Client: My target is the hydrogenase maturation factor HypA from Verrucomicrobiota: MHELGIAQAALQHVLAQAQRAGAQRVDTILLRIGALSGVDPEALRFAFEAILPTSAAAGARLELETVPALARCRSCGLDYAPGSAALFECPHCRAFGAELLQGRELDLVRIDCT

My starting minibinder is: QRRTIIPLSLTANDGRAYLVPIVRTGDRYRLTILRFASADAPEPVARVEVADLSSAELRARLRELLAEHQLRDVLSAEQVERLQ

Here is the predicted structure of the unmutated complex.
């Protein structure tokens, strides 16, 4: 499962950061997932729930923050919420082509530990 | 001893990469700056750590890092807001 591999990699990063900080226990992990990241938040949560209990971060709470997509039209400069990841047709001027300002995030934002 | 880790990563236009883990304990901060020759480099070429910072001192040190290495132009608005 795509999300399982992502969960495993993120957990490795969490444990490395907690170890560097001298922490004894990981309490909370906060991740940020963009709407256009290709990652399903429910599938990611399921993957984490499968691997956390047998890891050094057992008992940690997972928080997932989603980020809506936002694009800037290259032709007219106005921002819009893209309706499809593939085309980015501007609803204001109907031109194609935009800069995606947000929506592809997959970030480890914060770790709370003791 | 509750701690919060904010793992900041920065890249300069010339390919230098920085890992800047920030660890908060209570109202005090520890700032570690690891500089790499590139994002793919396995080991840092420099390491600086400053402990026992207030929030204001942390922000001042981060602003100095960004100015000294001309990194502001490569950060997202969200990352800049976190440093204010």
């Amino acid at each position: 499962m795509h999300e399982l591999g992502i969960a495993q990699a993120a957990l490795q990063h969490v444990l490395a950061q907690a170890q560097r900080a001298g922490a004894q226990r990981v309490d909370t992990i906060l991740l940020r997932i963009g709407a256009l990241s290709g990652v399903d938040p429910e599938a990611l949560r399921f993957a984490f729930e499968a691997i956390l209990p047998t890891s050094a971060a057992a008992g940690a709470r997972l928080e997932l923050e989603t980020v809506p997509a936002l694009a800037r039209c290259r032709s007219c400069g106005l921002d819009y919420a893209p309706g499809s990841a593939a085309l980015f047709e501007c609803p204001h001027c109907r031109a194609f082509g935009a800069e995606l300002l947000q929506g592809r995030e997959l970030d480890l934002v914060r770790i709370d530990c003791t | 001893q509750r701690r919060t880790i904010i793992p900041l990563s920065l890249t300069a236009n010339d390919g230098r990469a920085y890992l800047v883990p920030i660890v908060r304990t209570g109202d005090r901060y520890r700032l570690t700056i690891l500089r790499f020759a590139s994002a793919d480099a396995p080991e840092p070429v420099a390491r600086v750590e400053v402990a026992d910072l207030s929030s204001a001192e942390l922000r001042a040190r981060l602003r100095e890092l960004l100015a000294e290495h001309q990194l502001r132009d490569v950060l997202s608005a969200e990352q800049v807001e976190r440093l204010q």

Consultant: Every structure and binding outcome here is a computed prediction, with nothing measured.

Client: The first round tries Gln1Arg. True or false: it binds about as well as the starting design, our template?

Consultant: True, by prediction. Either side chain at this loop position only brushes target Cys113 and Thr114, so the template stays.

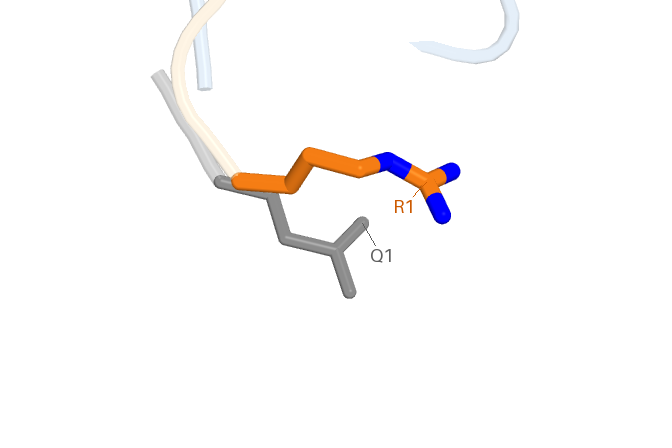
Gln1Arg, with the old side chain gray and the new one orange; target residues, otherwise blue, are too distant to appear. Throughout, dashed lines are the polar contacts of just the one model drawn; some don't hold up in repeat predictions, and the text doesn't count them.

Client: How does Pro7Tyr with Pro21Arg stack up against the template?

Consultant: Behind it in predicted binding. On the binder's first strand, Tyr7 keeps proline's contacts with target Gln17 and Leu108, reaches Ile111, and hydrogen bonds to Gln17 and the Val109 backbone. On the second strand, Arg21 also bonds to Gln17. However, binder Arg3, Ile5 and Val23 lose contacts with target Gly22, Cys113 and Ala21, respectively, which may outweigh those additions.

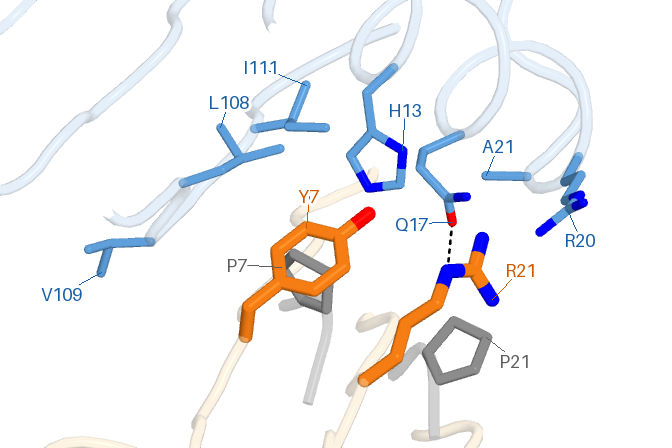
Pro7Tyr and Pro21Arg near target Gln17, Arg20, Leu108 and Ile111.

Client: Is Arg82Tyr an upgrade?

Consultant: More of a sidegrade, as modelled. This replacement on the binder's second helix removes a positive charge near target Arg32 and touches Arg110 as well as Val109. That sounds helpful, but brings no clear benefit.

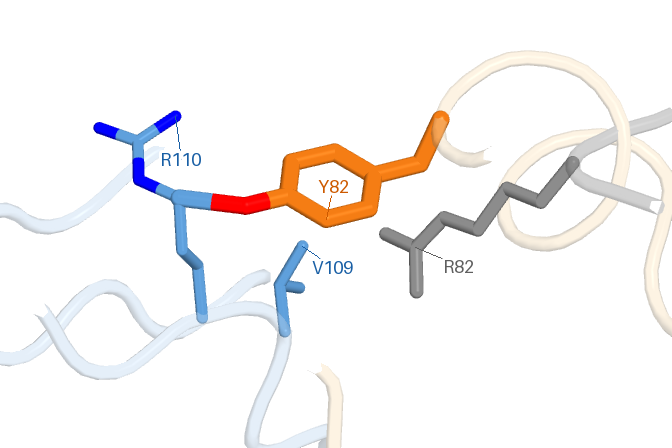
Arg82Tyr beside target Val109 and Arg110, with the old binder laid onto the new pose.

Client: How does Ile5Trp affect the thermodynamic favourability of binding?

Consultant: It is predicted to fall sharply. Binder Ile5 nestles among target Gln17, Ala21, Ile111 and Cys113 while pairing its backbone with Ile111. With tryptophan, the binder has no reliable placement, probably because the large ring cannot fit where the two strands meet.

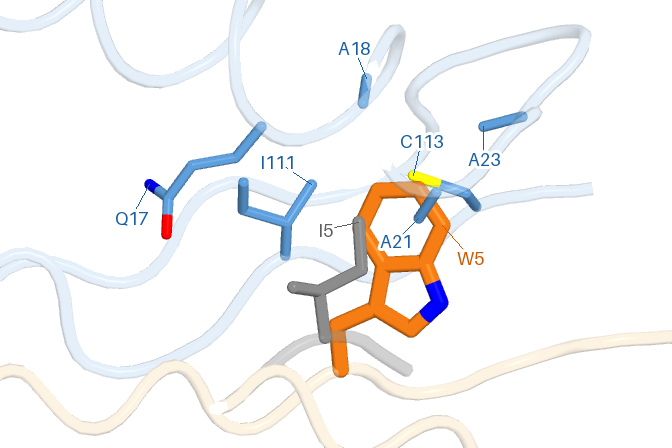
Ile5Trp among target Gln17, Ala21, Ile111 and Cys113.

Client: Does the Arg3Lys variant bind more tightly than the template?

Consultant: Yes, more tightly in the prediction, and it becomes the template. On the first strand, Lys3 keeps arginine's backbone pairing with target Cys113 and its hydrogen bond to the Ala21 backbone, but drops the bond to Gly22. These contacts don't explain the improvement.

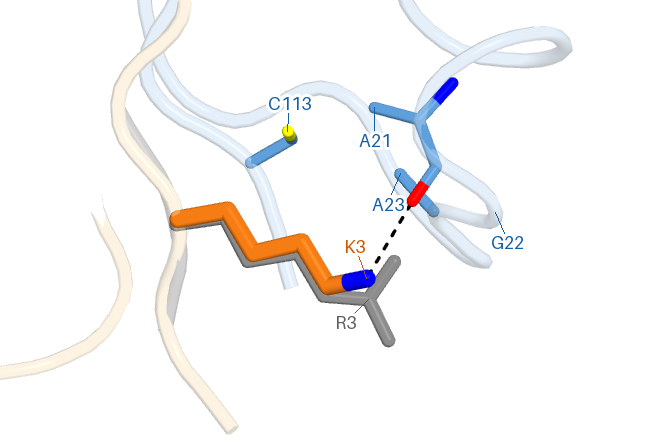
Arg3Lys beside target Ala21, Gly22 and Cys113.

Client: Gain, loss or no change from Pro7Leu with Leu71Pro?

Consultant: A predicted gain, and both join the template. Where Pro7 rests only against target Leu108, Leu7 also reaches Gln17 and Ile111 and pairs with the Val109 backbone. Binder Pro21 now meets Gln17 too. Leucine offers a larger hydrophobic group and the backbone NH that proline lacks, a plausible explanation. Binder position 71 has no lasting target contact either way, but this round cannot separate the replacements.

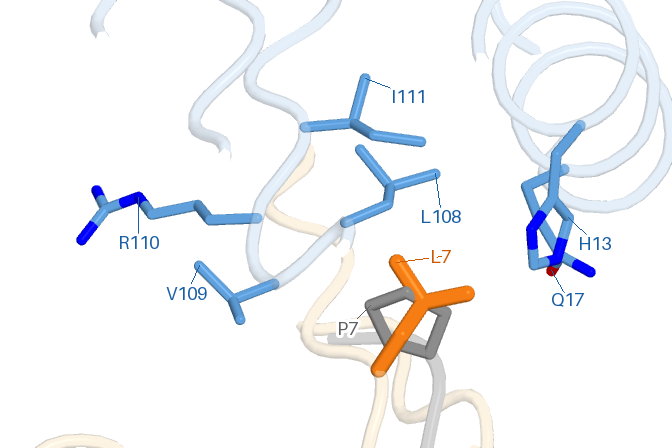
Pro7Leu among target Gln17, Leu108, Val109 and Ile111.

Client: True or false: Leu7Lys with Arg82Phe binds about as well as the template?

Consultant: False; predicted binding is far worse, with no dependable arrangement of the complex. Lysine brings charge to leucine's largely nonpolar site, which I suspect is costly. Phenylalanine also removes the charge that pairs binder Arg82 with target Glu65, so either could contribute.

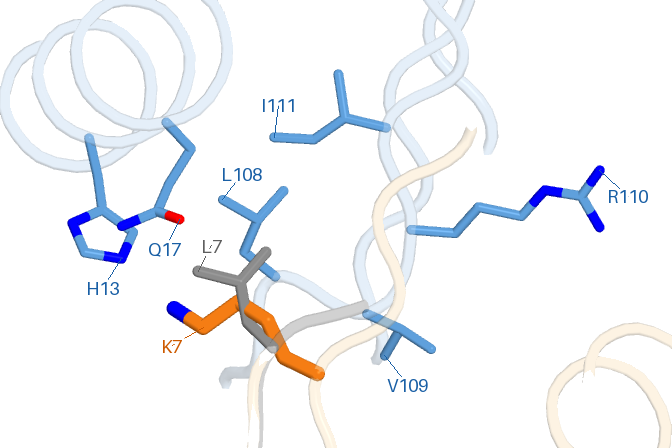
Leu7Lys near target Gln17, Leu108 and Ile111.

Client: Where does Lys3Val stand against the template?

Consultant: Roughly level in computed binding, so lysine stays. Valine gives up the contacts with target Ala21, and binder Ile5 loses touch with target Cys113. The backbone pairing between Val3 and Cys113 survives, suggesting that it matters more than lysine's side-chain bond.

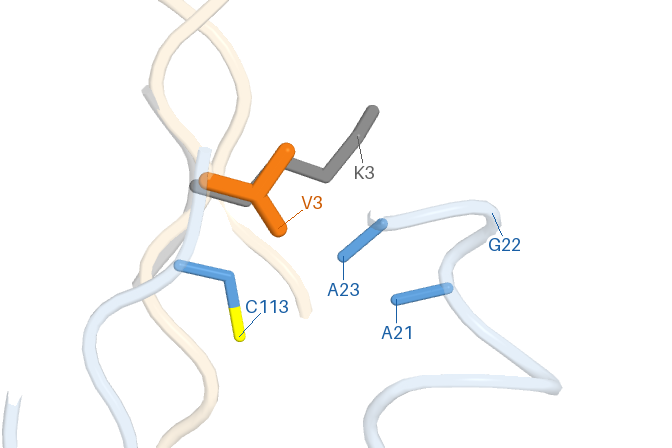
Lys3Val beside target Ala21 and Cys113.

Client: Is Pro21Arg alone an upgrade?

Consultant: No, a predicted downgrade. Proline lies against target Gln17; arginine hydrogen bonds to it but presses against target Arg20, another positive charge. Binder Leu7, Val23 and Arg30 also lose contacts with target Ile111, Ala21 and Arg20, respectively. Repulsion and bulk probably cost more than the new bond supplies.

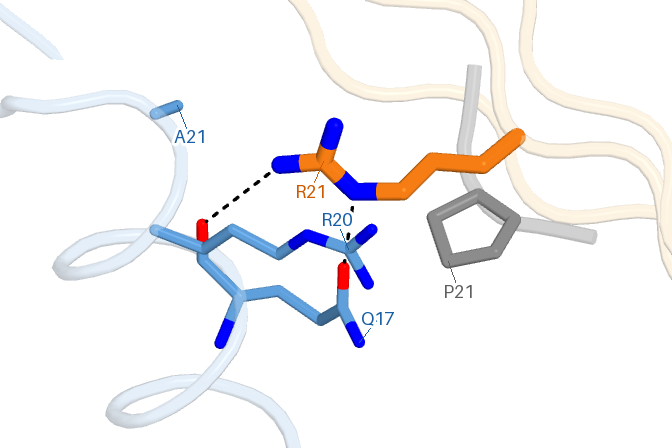
Pro21Arg near target Gln17, Arg20 and Ala21.

Client: What do Leu7Tyr and Pro21Thr together do to the favourability of binding?

Consultant: It drops steeply in the prediction, and no convincing binding position emerges. Both original residues lean on target Gln17, so the pair may disturb that shared patch. Tyr7 does find a place in the second round, so its size alone is an incomplete explanation.

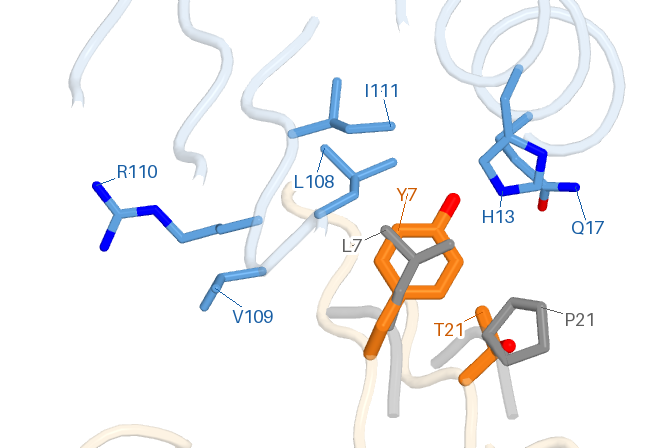
Leu7Tyr and Pro21Thr with target Gln17, Leu108 and Ile111.

Client: Does Leu7Ser with Glu49Asp bind more tightly?

Consultant: No, it is expected to bind far less tightly, and its placement is uncertain. Small, polar serine is a poor substitute for leucine against target Leu108 and Ile111. Glu49, on the binder's fourth strand, has no persistent target contact, making serine the likelier cause, though it isn't tried alone.

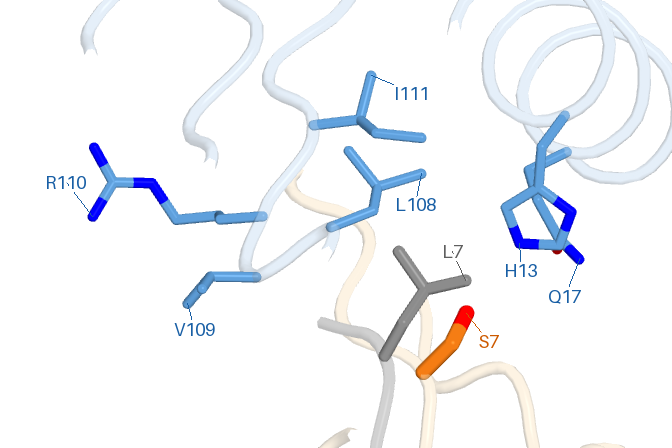
Leu7Ser near target Gln17, Leu108 and Ile111.

Client: Gain, loss or no change from Leu7Lys by itself?

Consultant: A large predicted loss, again without a trustworthy complex. Lysine is therefore enough to do the damage without Arg82Phe. Presumably its charged tip would have to shed water beside target Leu108 and Ile111, with no opposite charge to compensate.

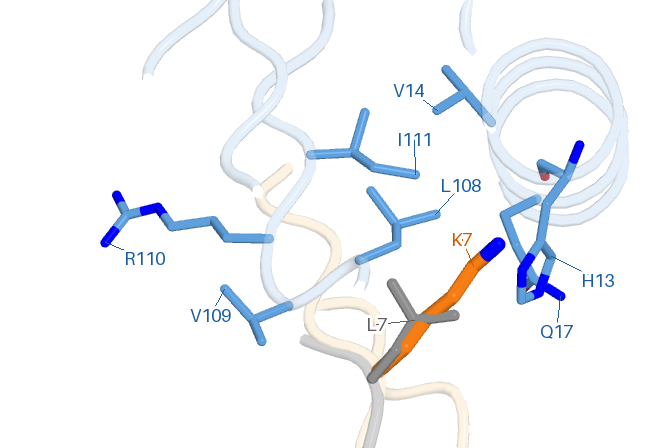
Leu7Lys laid onto the earlier design's pose, near target Val14, Gln17, Leu108 and Ile111.

Client: True or false: the Arg30Trp variant and the template bind about equally?

Consultant: True, as computed, and the template stays. Arg30, on the binder's third strand, hydrogen bonds to the backbone of target Arg20. Tryptophan makes no consistent contact, so that bond appears dispensable.

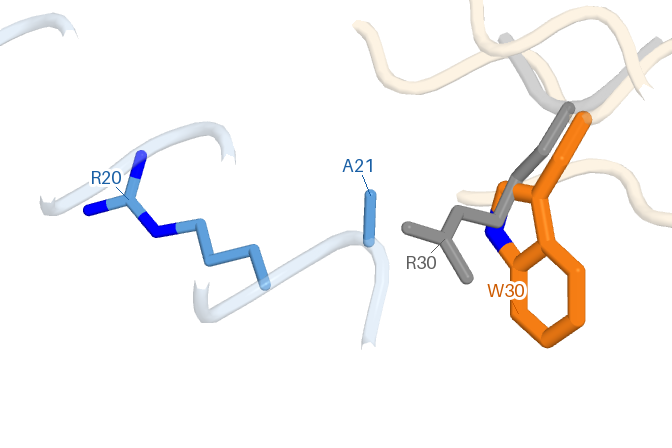
Arg30Trp near target Arg20 and Ala21.

Client: How does Gln1Arg compare on the current template?

Consultant: Roughly level again in predicted binding, and it isn't kept. Both residues merely graze target Cys113 and Thr114, so this end of the binder seems to contribute little.

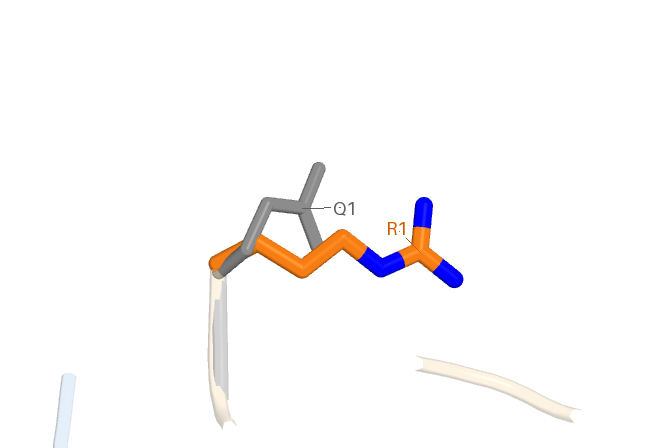
Gln1Arg, with no target residue close enough to draw.

Client: Is Arg30Gln with Thr32Ser an upgrade?

Consultant: No, a modelled downgrade. These third-strand replacements remove Arg30's bond and Thr32's faint contact with target Arg20. The binder shifts, and its Pro21 leaves target Gln17. Since Arg30Trp loses the same bond harmlessly, the shift may matter more, but neither replacement can be singled out.

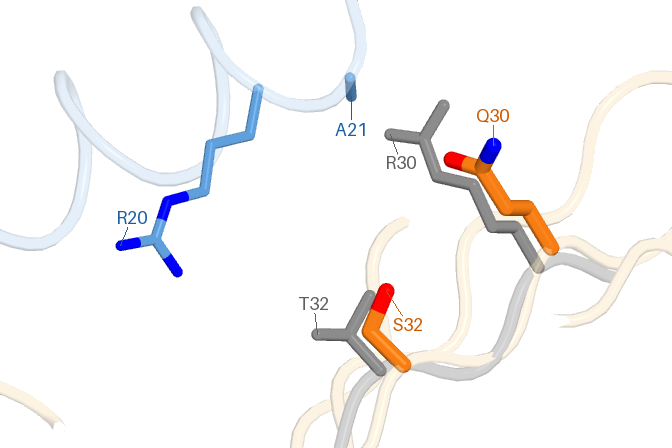
Arg30Gln and Thr32Ser near target Arg20 and Ala21.

Client: How does binding favourability respond to Leu7Val with Ser76Asn?

Consultant: It goes down in the prediction. Val7 retains contact with target Leu108 and backbone pairing with Val109, but no longer reaches Gln17 or Ile111. Valine is hydrophobic but probably too short. Binder helix position 76 has no regular target contact before or after, though an effect there remains possible.

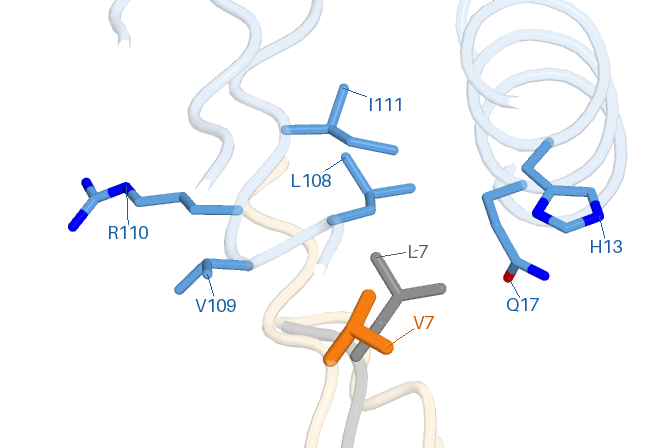
Leu7Val among target Gln17, Leu108, Val109 and Ile111.

Client: Does Leu7Asp with Arg30Lys tighten binding?

Consultant: No, predicted binding is far weaker, with no credible docking arrangement. Aspartate puts a short, negative side chain at leucine's site by target Leu108 and Ile111. Binder position 30 tolerates losing its bond to target Arg20, so I infer that aspartate is the main problem.

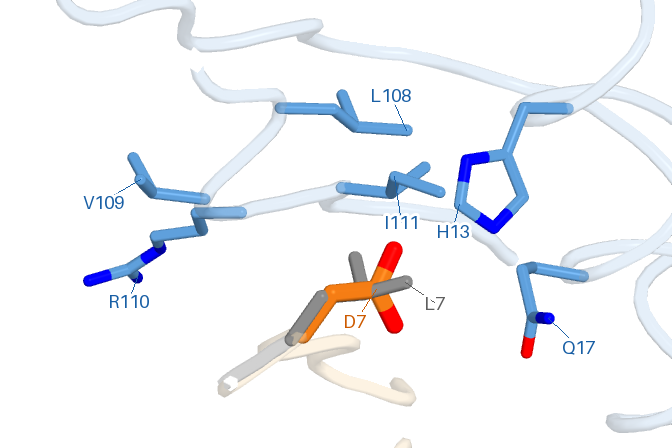
Leu7Asp laid onto the earlier design's pose, near target Gln17, Leu108 and Ile111.

Client: Gain, loss or no change from Arg82Gln?

Consultant: Essentially no predicted change, so arginine stays. Binder Arg82 forms a salt bridge with target Glu65 but sits near target Arg32, while glutamine only skims target Arg110. Losing an attraction and a repulsion together may even out.

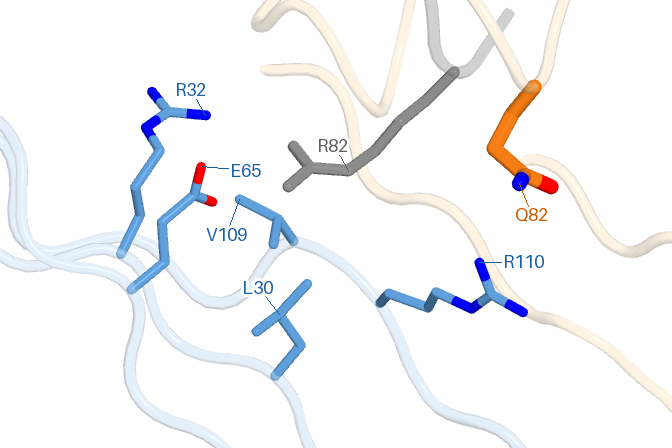
Arg82Gln near target Arg32, Glu65 and Arg110.

Client: True or false: the Leu75Tyr variant and the template bind about equally?

Consultant: False; the variant is predicted to bind better and becomes the template. Leu75, on the binder's second helix, has no sustained target contact. Tyrosine lies against target Arg32 and Val109 and hydrogen bonds to the Val109 backbone, so its longer reach and hydroxyl probably help. Binder Lys3 and Leu7 also gain packing against target Cys113 and Val109, respectively, although binder Asp73 comes near the similarly charged target Asp107.

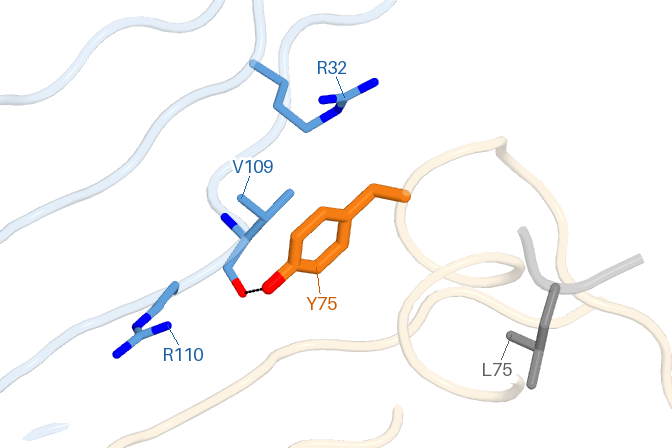
Leu75Tyr beside target Arg32, Val109 and Arg110, with the old binder laid onto the new pose.

Client: Which design is best overall?

Consultant: The one carrying Arg3Lys, Pro7Leu, Leu71Pro and Leu75Tyr. It has a confidently modelled interface and is predicted to bind far better than the start: QRKTIILLSLTANDGRAYLVPIVRTGDRYRLTILRFASADAPEPVARVEVADLSSAELRARLRELLAEHQPRDVYSAEQVERLQ

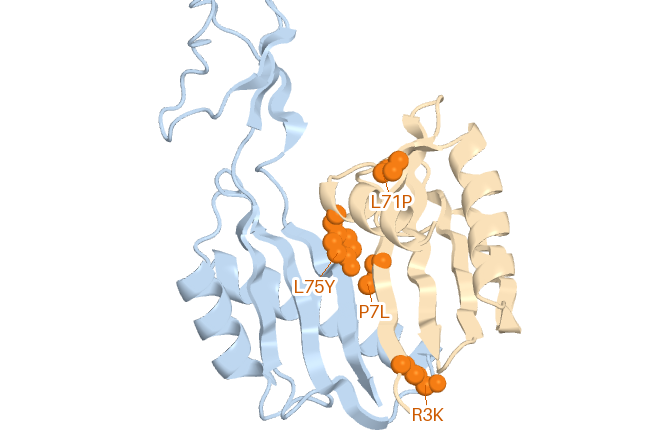
The whole final complex, with the target pale blue, the binder pale orange and side chains that differ from the start as orange spheres.

Client: So what does this target want from a binder?

Consultant: The predictions favour a strand whose positions 3, 5 and 7 pair backbones with target Cys113, Ile111 and Val109, with binder Thr4 hydrogen bonding to target Asp112. They favour medium-sized hydrophobic side chains between the target's helix and strand, namely isoleucine at binder position 5 and leucine at 7. Position 3 accepts lysine or valine. Around that strand, they prefer binder Pro21 against target Gln17, and binder Tyr75 reaching target Arg32 and Val109.

They argue against tryptophan at binder position 5, charge at 7, and arginine at 21 beside target Arg20. Smaller or aromatic residues at 7 also look unfavourable, though that evidence comes from paired replacements. Binder positions 1, 30 and 82 tolerate the single replacements tried, with no clear gain in predicted binding.